# Mutating a nanobody against a DksA/TraR zinc finger protein

The target is a zinc finger DksA/TraR C4-type domain-containing protein from a marine metagenome.

Target sequence: MNETKLASFRAKLEEIRFSIVGEVQEKYKSKKDNLNEPVADIAEDAVQSYDRQLMMGLGEQELRKLRLVEEAITKVDDGQYGVCLECERLIPEERLTVIPFASHCVDCLESIEKKNTGV

Starting nanobody, numbered sequentially: EVQLVESGGGLVQTGDSLRLSCAASGSLSDVNYMAWFRQAPGKQRELVARVYGSGRTFYADFAKVRFTISRDTAKQTVYLQMSSLRPEDTAVYYCAVKGLLFKYWGQGTQVTVSS

All structures and effects described here are computed predictions, not binding measurements.

## Candidate 1: Ser29Ala

Ser29Ala, in the binder's CDR1, is predicted to weaken binding. Serine rests against target Met55, whereas alanine only grazes it, suggesting that the hydroxyl helps maintain this contact. The starting design remains the current lead.

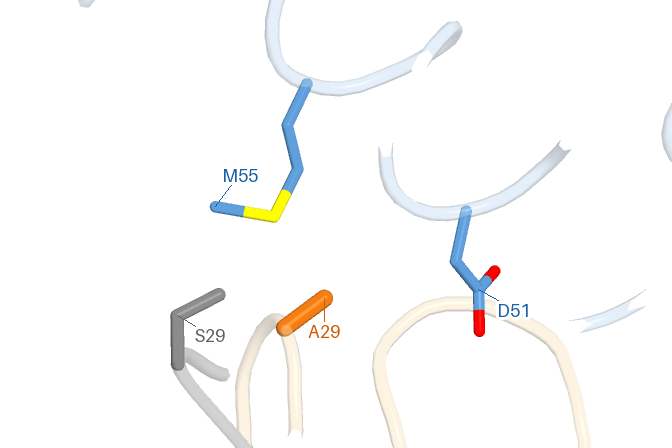
Ser29Ala, with the old side chain in gray, the new one in orange, and target Asp51 and Met55 in blue. Throughout, dashed lines are the polar contacts of just the one model drawn; the discussion ignores those that don't recur across predictions.

## Candidate 2: Phe102Val, Lys103Tyr, Tyr104Met

With Phe102Val, Lys103Tyr and Tyr104Met in CDR3, predicted binding is far weaker. In the current lead, Phe102 lies against target Leu35, Val47, Tyr50 and Asp51, Tyr104 hydrogen-bonds to that aspartate, and Lys103 scarcely reaches the target. The candidate has no reliable placement, perhaps because two contacting rings disappear together.

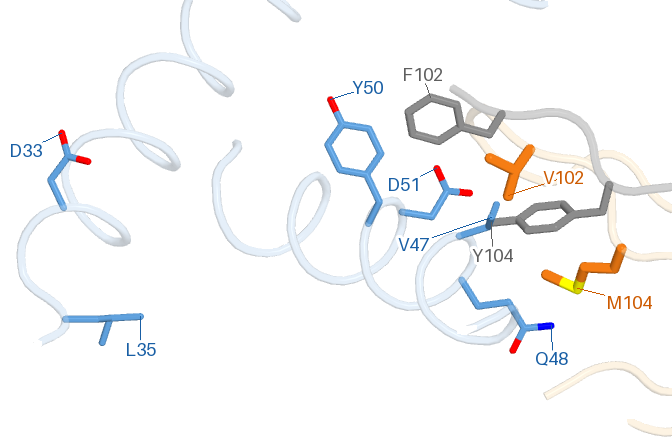
Phe102Val and Tyr104Met with target Leu35, Val47, Gln48, Tyr50 and Asp51.

## Candidate 3: Gly53Ala, Phe58Arg, Tyr104Asp

Combining Gly53Ala and Phe58Arg in CDR2 with Tyr104Asp ranks far worse. Binder Gly53 originally brushes target Glu71, while the Phe58 ring covers target Asp78 and Gln80. Aspartate at binder position 104 might repel target Asp51, but no dependable complex emerges to confirm a cause.

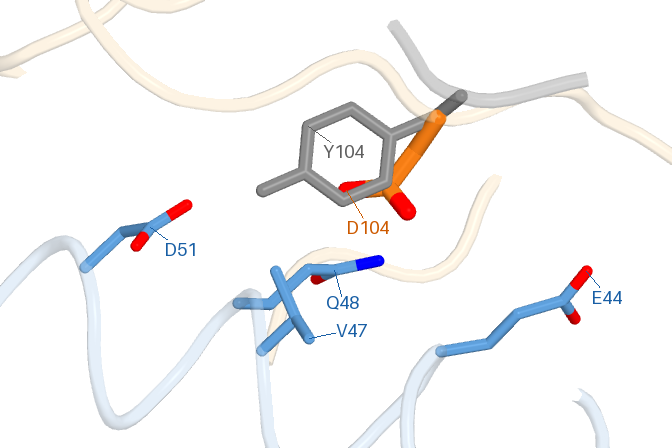
Tyr104Asp with target Glu44, Val47, Gln48 and Asp51.

## Candidate 4: Asn32Ser, Tyr52Leu, Tyr104Asp

Asn32Ser, Tyr52Leu and Tyr104Asp, one in each CDR, are predicted to diminish binding greatly. The original side chains hydrogen-bond to target Thr74, Asp78 and Asp51, respectively. Disturbing polar contacts in every loop may explain why the candidate cannot be positioned confidently.

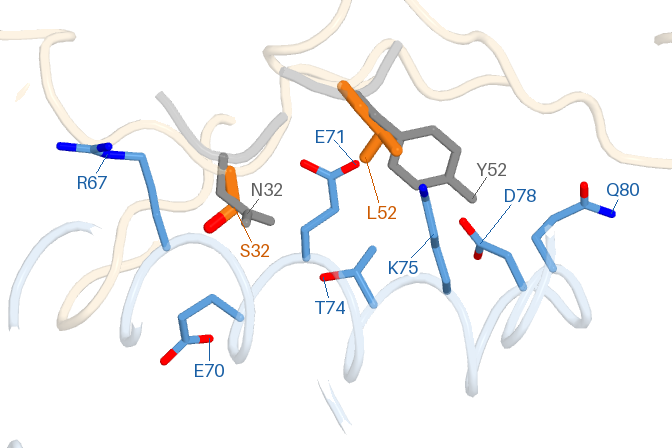
Tyr52Leu and Asn32Ser laid onto the current lead's pose, with target Glu70, Thr74, Lys75 and Asp78.

## Candidate 5: Tyr52Asp, Phe58Gly, Phe102Trp

Predicted binding is much weaker after Tyr52Asp, Phe58Gly and Phe102Trp. The binding geometry is uncertain, so the reasons are inferences. Aspartate brings negative charge toward target Asp78, glycine removes a ring from the same patch, and tryptophan may fit poorly near target Val47.

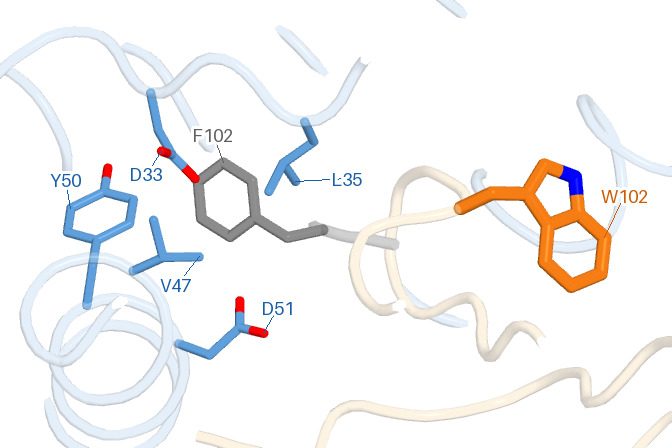
Phe102Trp laid onto the current lead's pose, with target Leu35, Val47, Tyr50 and Asp51.

## Candidate 6: Asn32Ile

Asn32Ile, in CDR1, is predicted to strengthen binding and becomes the current lead. Asparagine touches target Glu70 and hydrogen-bonds to Thr74. Isoleucine gives up that bond but nestles against target Arg67, Glu70 and Glu71. Charged side chains have hydrocarbon stems, which probably offer it a nonpolar surface.

Elsewhere, binder Leu100 gains contact with target Arg67, binder Asp30 leaves target Met55, and binder Tyr104 loses its hydrogen bond to target Asp51.

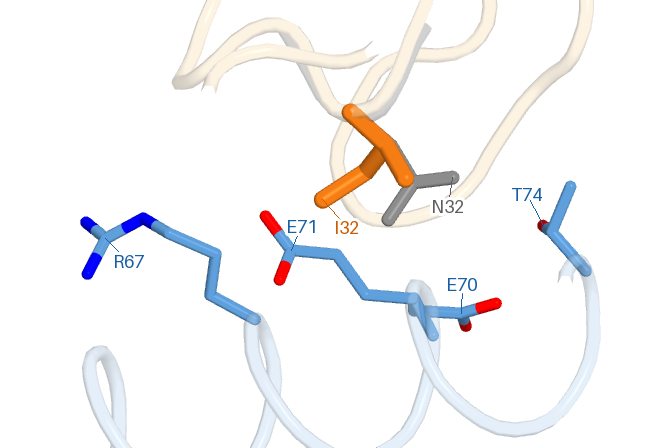
Asn32Ile with target Arg67, Glu70, Glu71 and Thr74.

## Candidate 7: Ile32Tyr

At the same position, Ile32Tyr ranks far worse. Isoleucine's fit against target Arg67, Glu70 and Glu71 gives way to an uncertain placement. A long, rigid phenol may be too bulky against this helix, and Ile32 is kept.

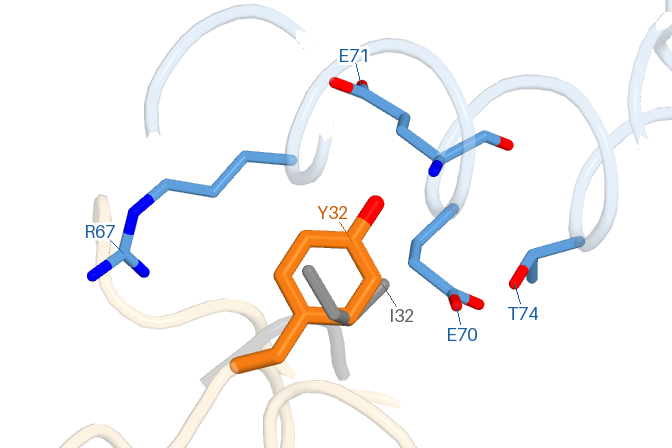
Ile32Tyr with target Arg67, Glu70, Glu71 and Thr74.

## Candidate 8: Ser54Asn

Ser54Asn, in CDR2, leaves predicted binding about the same. In the current lead, serine has no consistent partner. Although the binder shifts, asparagine merely skims target Leu85, whose side chain offers an amide no hydrogen bond. The mutation is not retained.

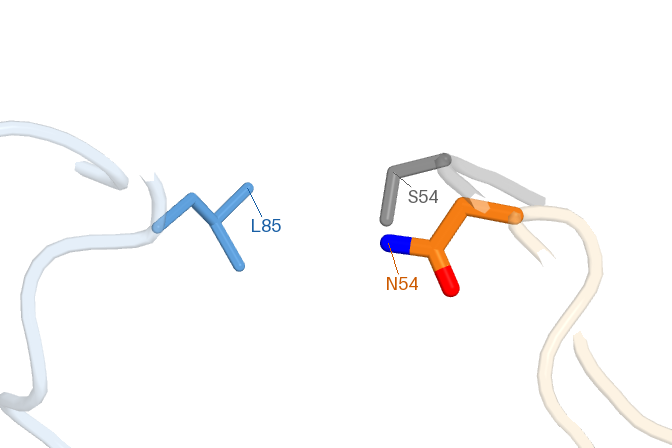
Ser54Asn with target Leu85.

## Candidate 9: Ile32Thr, Leu101Ile, Phe102Val

Ile32Thr, Leu101Ile and Phe102Val together rank about level with the current lead, which stays. Threonine keeps contact with target Glu70 and Glu71 but loses Arg67. Binder residue 101 moves from target Val21 to Tyr50, Leu54 and Glu70, and the CDR3 backbone gains hydrogen bonds to target Asp51. However, binder Lys98 approaches the similarly charged target Arg17. Gains and losses plausibly cancel.

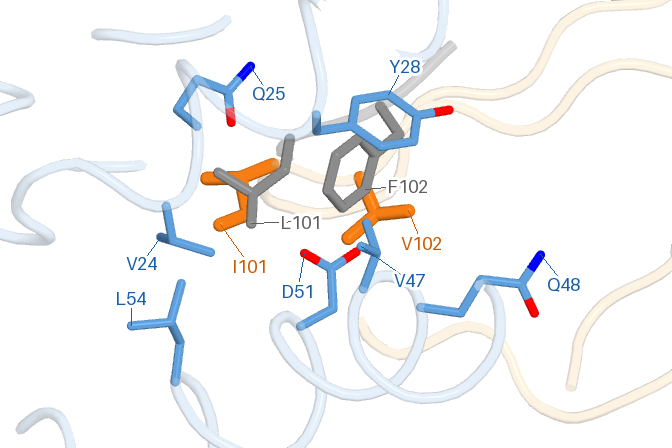
Leu101Ile and Phe102Val with target Val47, Gln48, Asp51 and Leu54.

## Candidate 10: Asp30Tyr, Arg50His, Arg56Asn

Asp30Tyr in CDR1, with Arg50His and Arg56Asn in CDR2, is predicted to weaken binding sharply. The original residues form salt bridges with target Arg67, Asp78 and Glu88, respectively. In the shifted complex, the first two become hydrogen bonds and the third vanishes. New tyrosine contacts with target Met55 and Leu63 apparently cannot offset the lost charge pairs.

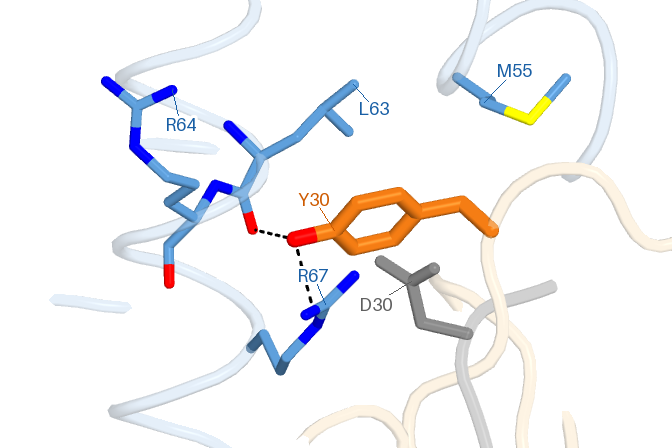
Asp30Tyr with target Met55, Leu63, Arg64 and Arg67.

## Candidate 11: Phe58Leu

Phe58Leu ranks worse, so phenylalanine stays. Both side chains lie against target Asp78 and Gln80, and the contacts alone do not explain the difference. A flat ring may cover this surface better than a branched chain.

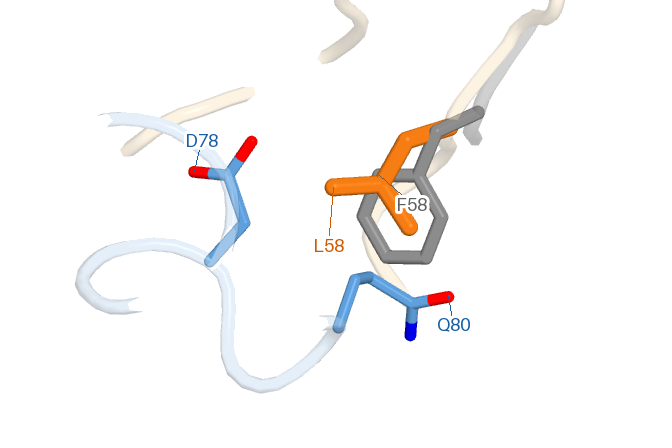
Phe58Leu with target Asp78 and Gln80.

## Candidate 12: Arg50Tyr, Leu100Ser, Tyr104Leu

With Arg50Tyr, Leu100Ser and Tyr104Leu, predicted binding is far weaker, and no trustworthy arrangement appears. Tyrosine cannot reproduce arginine's salt bridge to target Asp78, and serine lacks leucine's nonpolar bulk against target Met55, Leu66 and Arg67. Either loss could matter, whereas binder Tyr104 only grazes target Gln48 in the current lead.

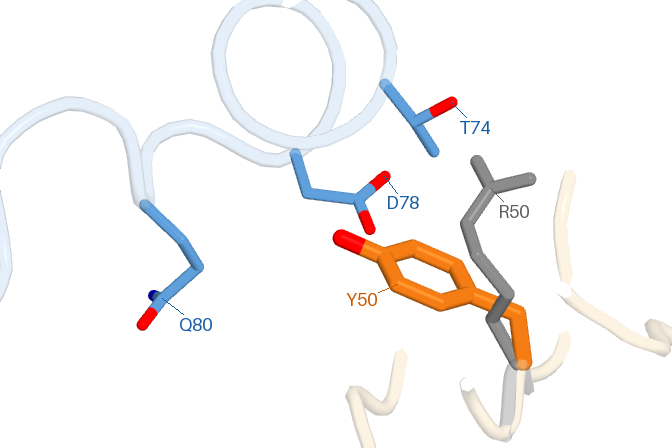
Arg50Tyr laid onto the current lead's pose, with target Thr74, Asp78 and Gln80.

## Candidate 13: Ile32Val, Tyr52Asp, Ser54Phe

Ile32Val, Tyr52Asp and Ser54Phe are predicted to diminish binding greatly. The shorter valine no longer reaches target Arg67. Aspartate loses tyrosine's contacts with target Thr74, Lys75 and Asp78, possibly through repulsion by the last. Phenylalanine finds target Leu85, but binder Arg56 now sits near another positive charge, target Lys75.

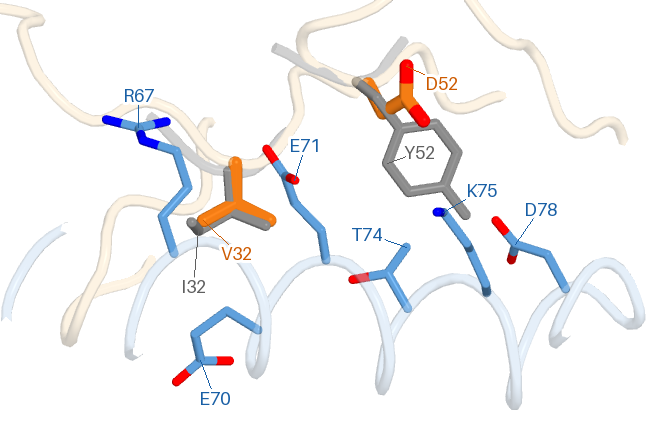
Ile32Val and Tyr52Asp with target Arg67, Glu70, Glu71, Thr74, Lys75 and Asp78.

## Candidate 14: Ser54Asn, Phe58Ile, Leu100Asn

The combination of Ser54Asn, Phe58Ile and Leu100Asn ranks far worse and cannot be placed reliably. Since Ser54Asn alone is neutral, suspicion falls on the other mutations. One removes the ring over target Asp78, and the other puts a polar amide where leucine meets target Met55 and Leu66.

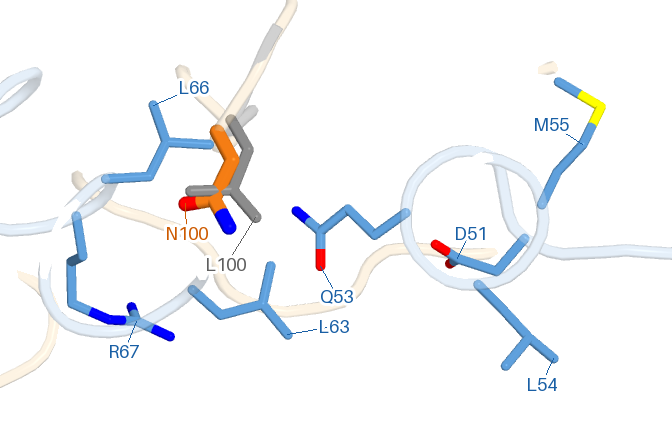
Leu100Asn with target Met55, Leu63, Leu66 and Arg67.

## Candidate 15: Ser29Tyr, Tyr33Phe, Arg56His

Predicted binding is essentially unchanged by Ser29Tyr, Tyr33Phe and Arg56His, and none is carried forward. The new tyrosine adds a hydrogen bond to target Arg52, and phenylalanine preserves contact with target Thr74. Histidine still touches target Leu85 but loses the hydrogen bond to its backbone and the salt bridge to target Glu88. Those interactions may be dispensable, or the CDR1 gain may compensate.

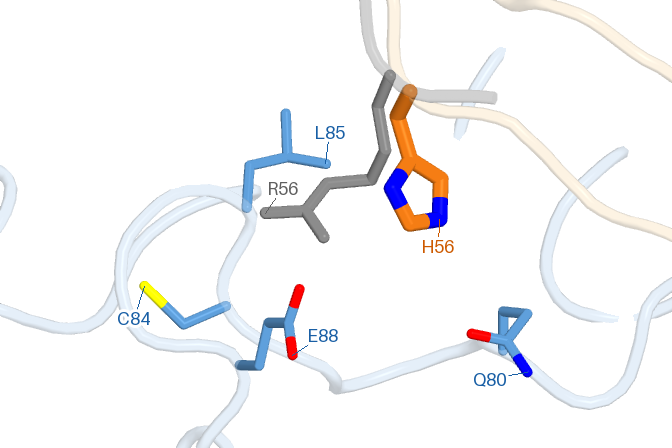
Arg56His with target Gln80, Cys84, Leu85 and Glu88.

## Candidate 16: Asp30Thr, Ile32Thr, Leu100Tyr

Asp30Thr, Ile32Thr and Leu100Tyr are predicted to weaken binding severely. CDR1 largely releases target Arg67, losing both aspartate's salt bridge and isoleucine's packing. Tyrosine keeps leucine's partners and adds target Leu63, so broader contact at one position does not guarantee a better design.

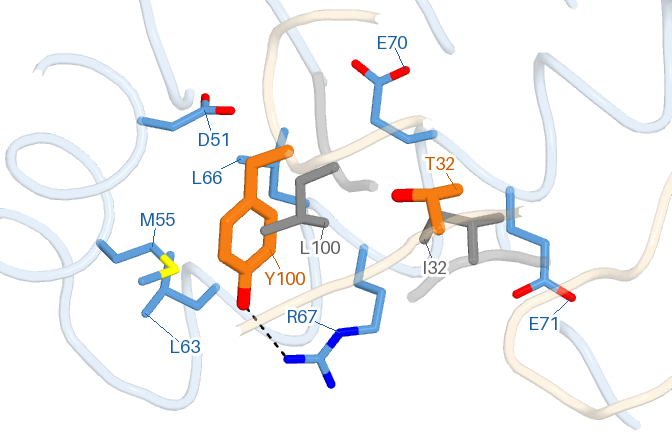
Leu100Tyr and Ile32Thr with target Met55, Leu63, Leu66, Arg67, Glu70 and Glu71.

## Candidate 17: Asp30Tyr, Tyr52Arg, Ser54Asp

Together, Asp30Tyr, Tyr52Arg and Ser54Asp are predicted to boost binding, and all are adopted. Arginine preserves packing against target Thr74 and Lys75, replaces the hydrogen bond to target Asp78 with a salt bridge, and hydrogen-bonds to target Gln80. The new tyrosine gives up the salt bridge to target Arg67 but still lies against it, adding a hydrogen bond to target Glu71. Aspartate touches target Leu85.

The binder also shifts, and its Thr57 backbone bonds to target Gln80. Better charge complementarity is a plausible explanation, although no mutation is isolated.

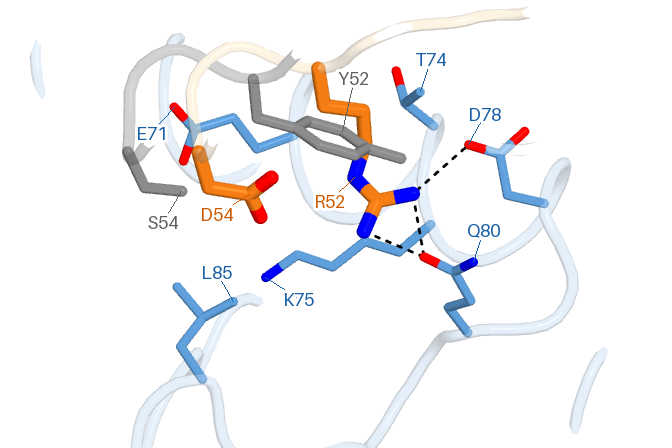
Tyr52Arg and Ser54Asp with target Thr74, Lys75, Asp78, Gln80 and Leu85.

## Asp30Tyr, Ile at 32, Tyr52Arg and Ser54Asp together

Candidate 17, which inherits Asn32Ile, is the best design overall. It ranks far better than the start, and its predicted interface is moderately confident.

Final sequence: EVQLVESGGGLVQTGDSLRLSCAASGSLSYVIYMAWFRQAPGKQRELVARVRGDGRTFYADFAKVRFTISRDTAKQTVYLQMSSLRPEDTAVYYCAVKGLLFKYWGQGTQVTVSS

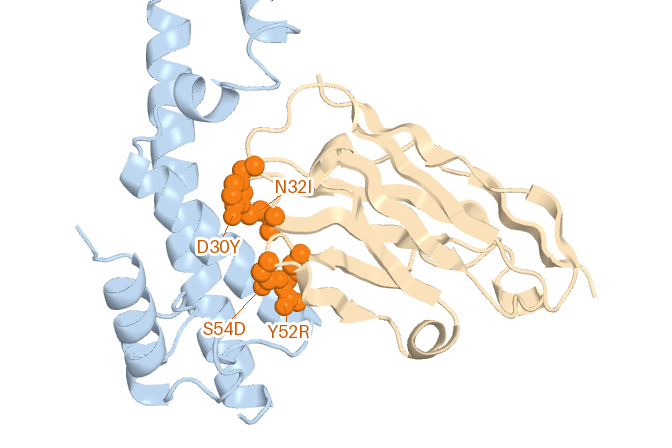
The final complex, with the target in pale blue, the binder in pale orange and the mutated side chains as orange spheres.

## What the predictions favor

Along the target helix bearing Arg67, Glu70 and Glu71, the predictions favor a medium-sized nonpolar side chain at binder position 32. Isoleucine there is the only improvement isolated by a single mutation. Binder Tyr30 and Leu100 also rest against target Arg67, while binder Lys98 pairs with target Glu70.

Around target Asp78, they favor positive charge at binder positions 50 and 52, beside an aromatic ring at 58. Binder Arg56 extends the interface to target Glu88, although it appears replaceable in some combinations, as do binder residues 54, 101 and 102.

In the binder, the predictions argue directly against tyrosine at 32, leucine at 58 and alanine at 29. With less certainty, because these mutations appear only in combinations, they also disfavor aspartate at 52 and replacement of Arg50, Leu100 or Tyr104.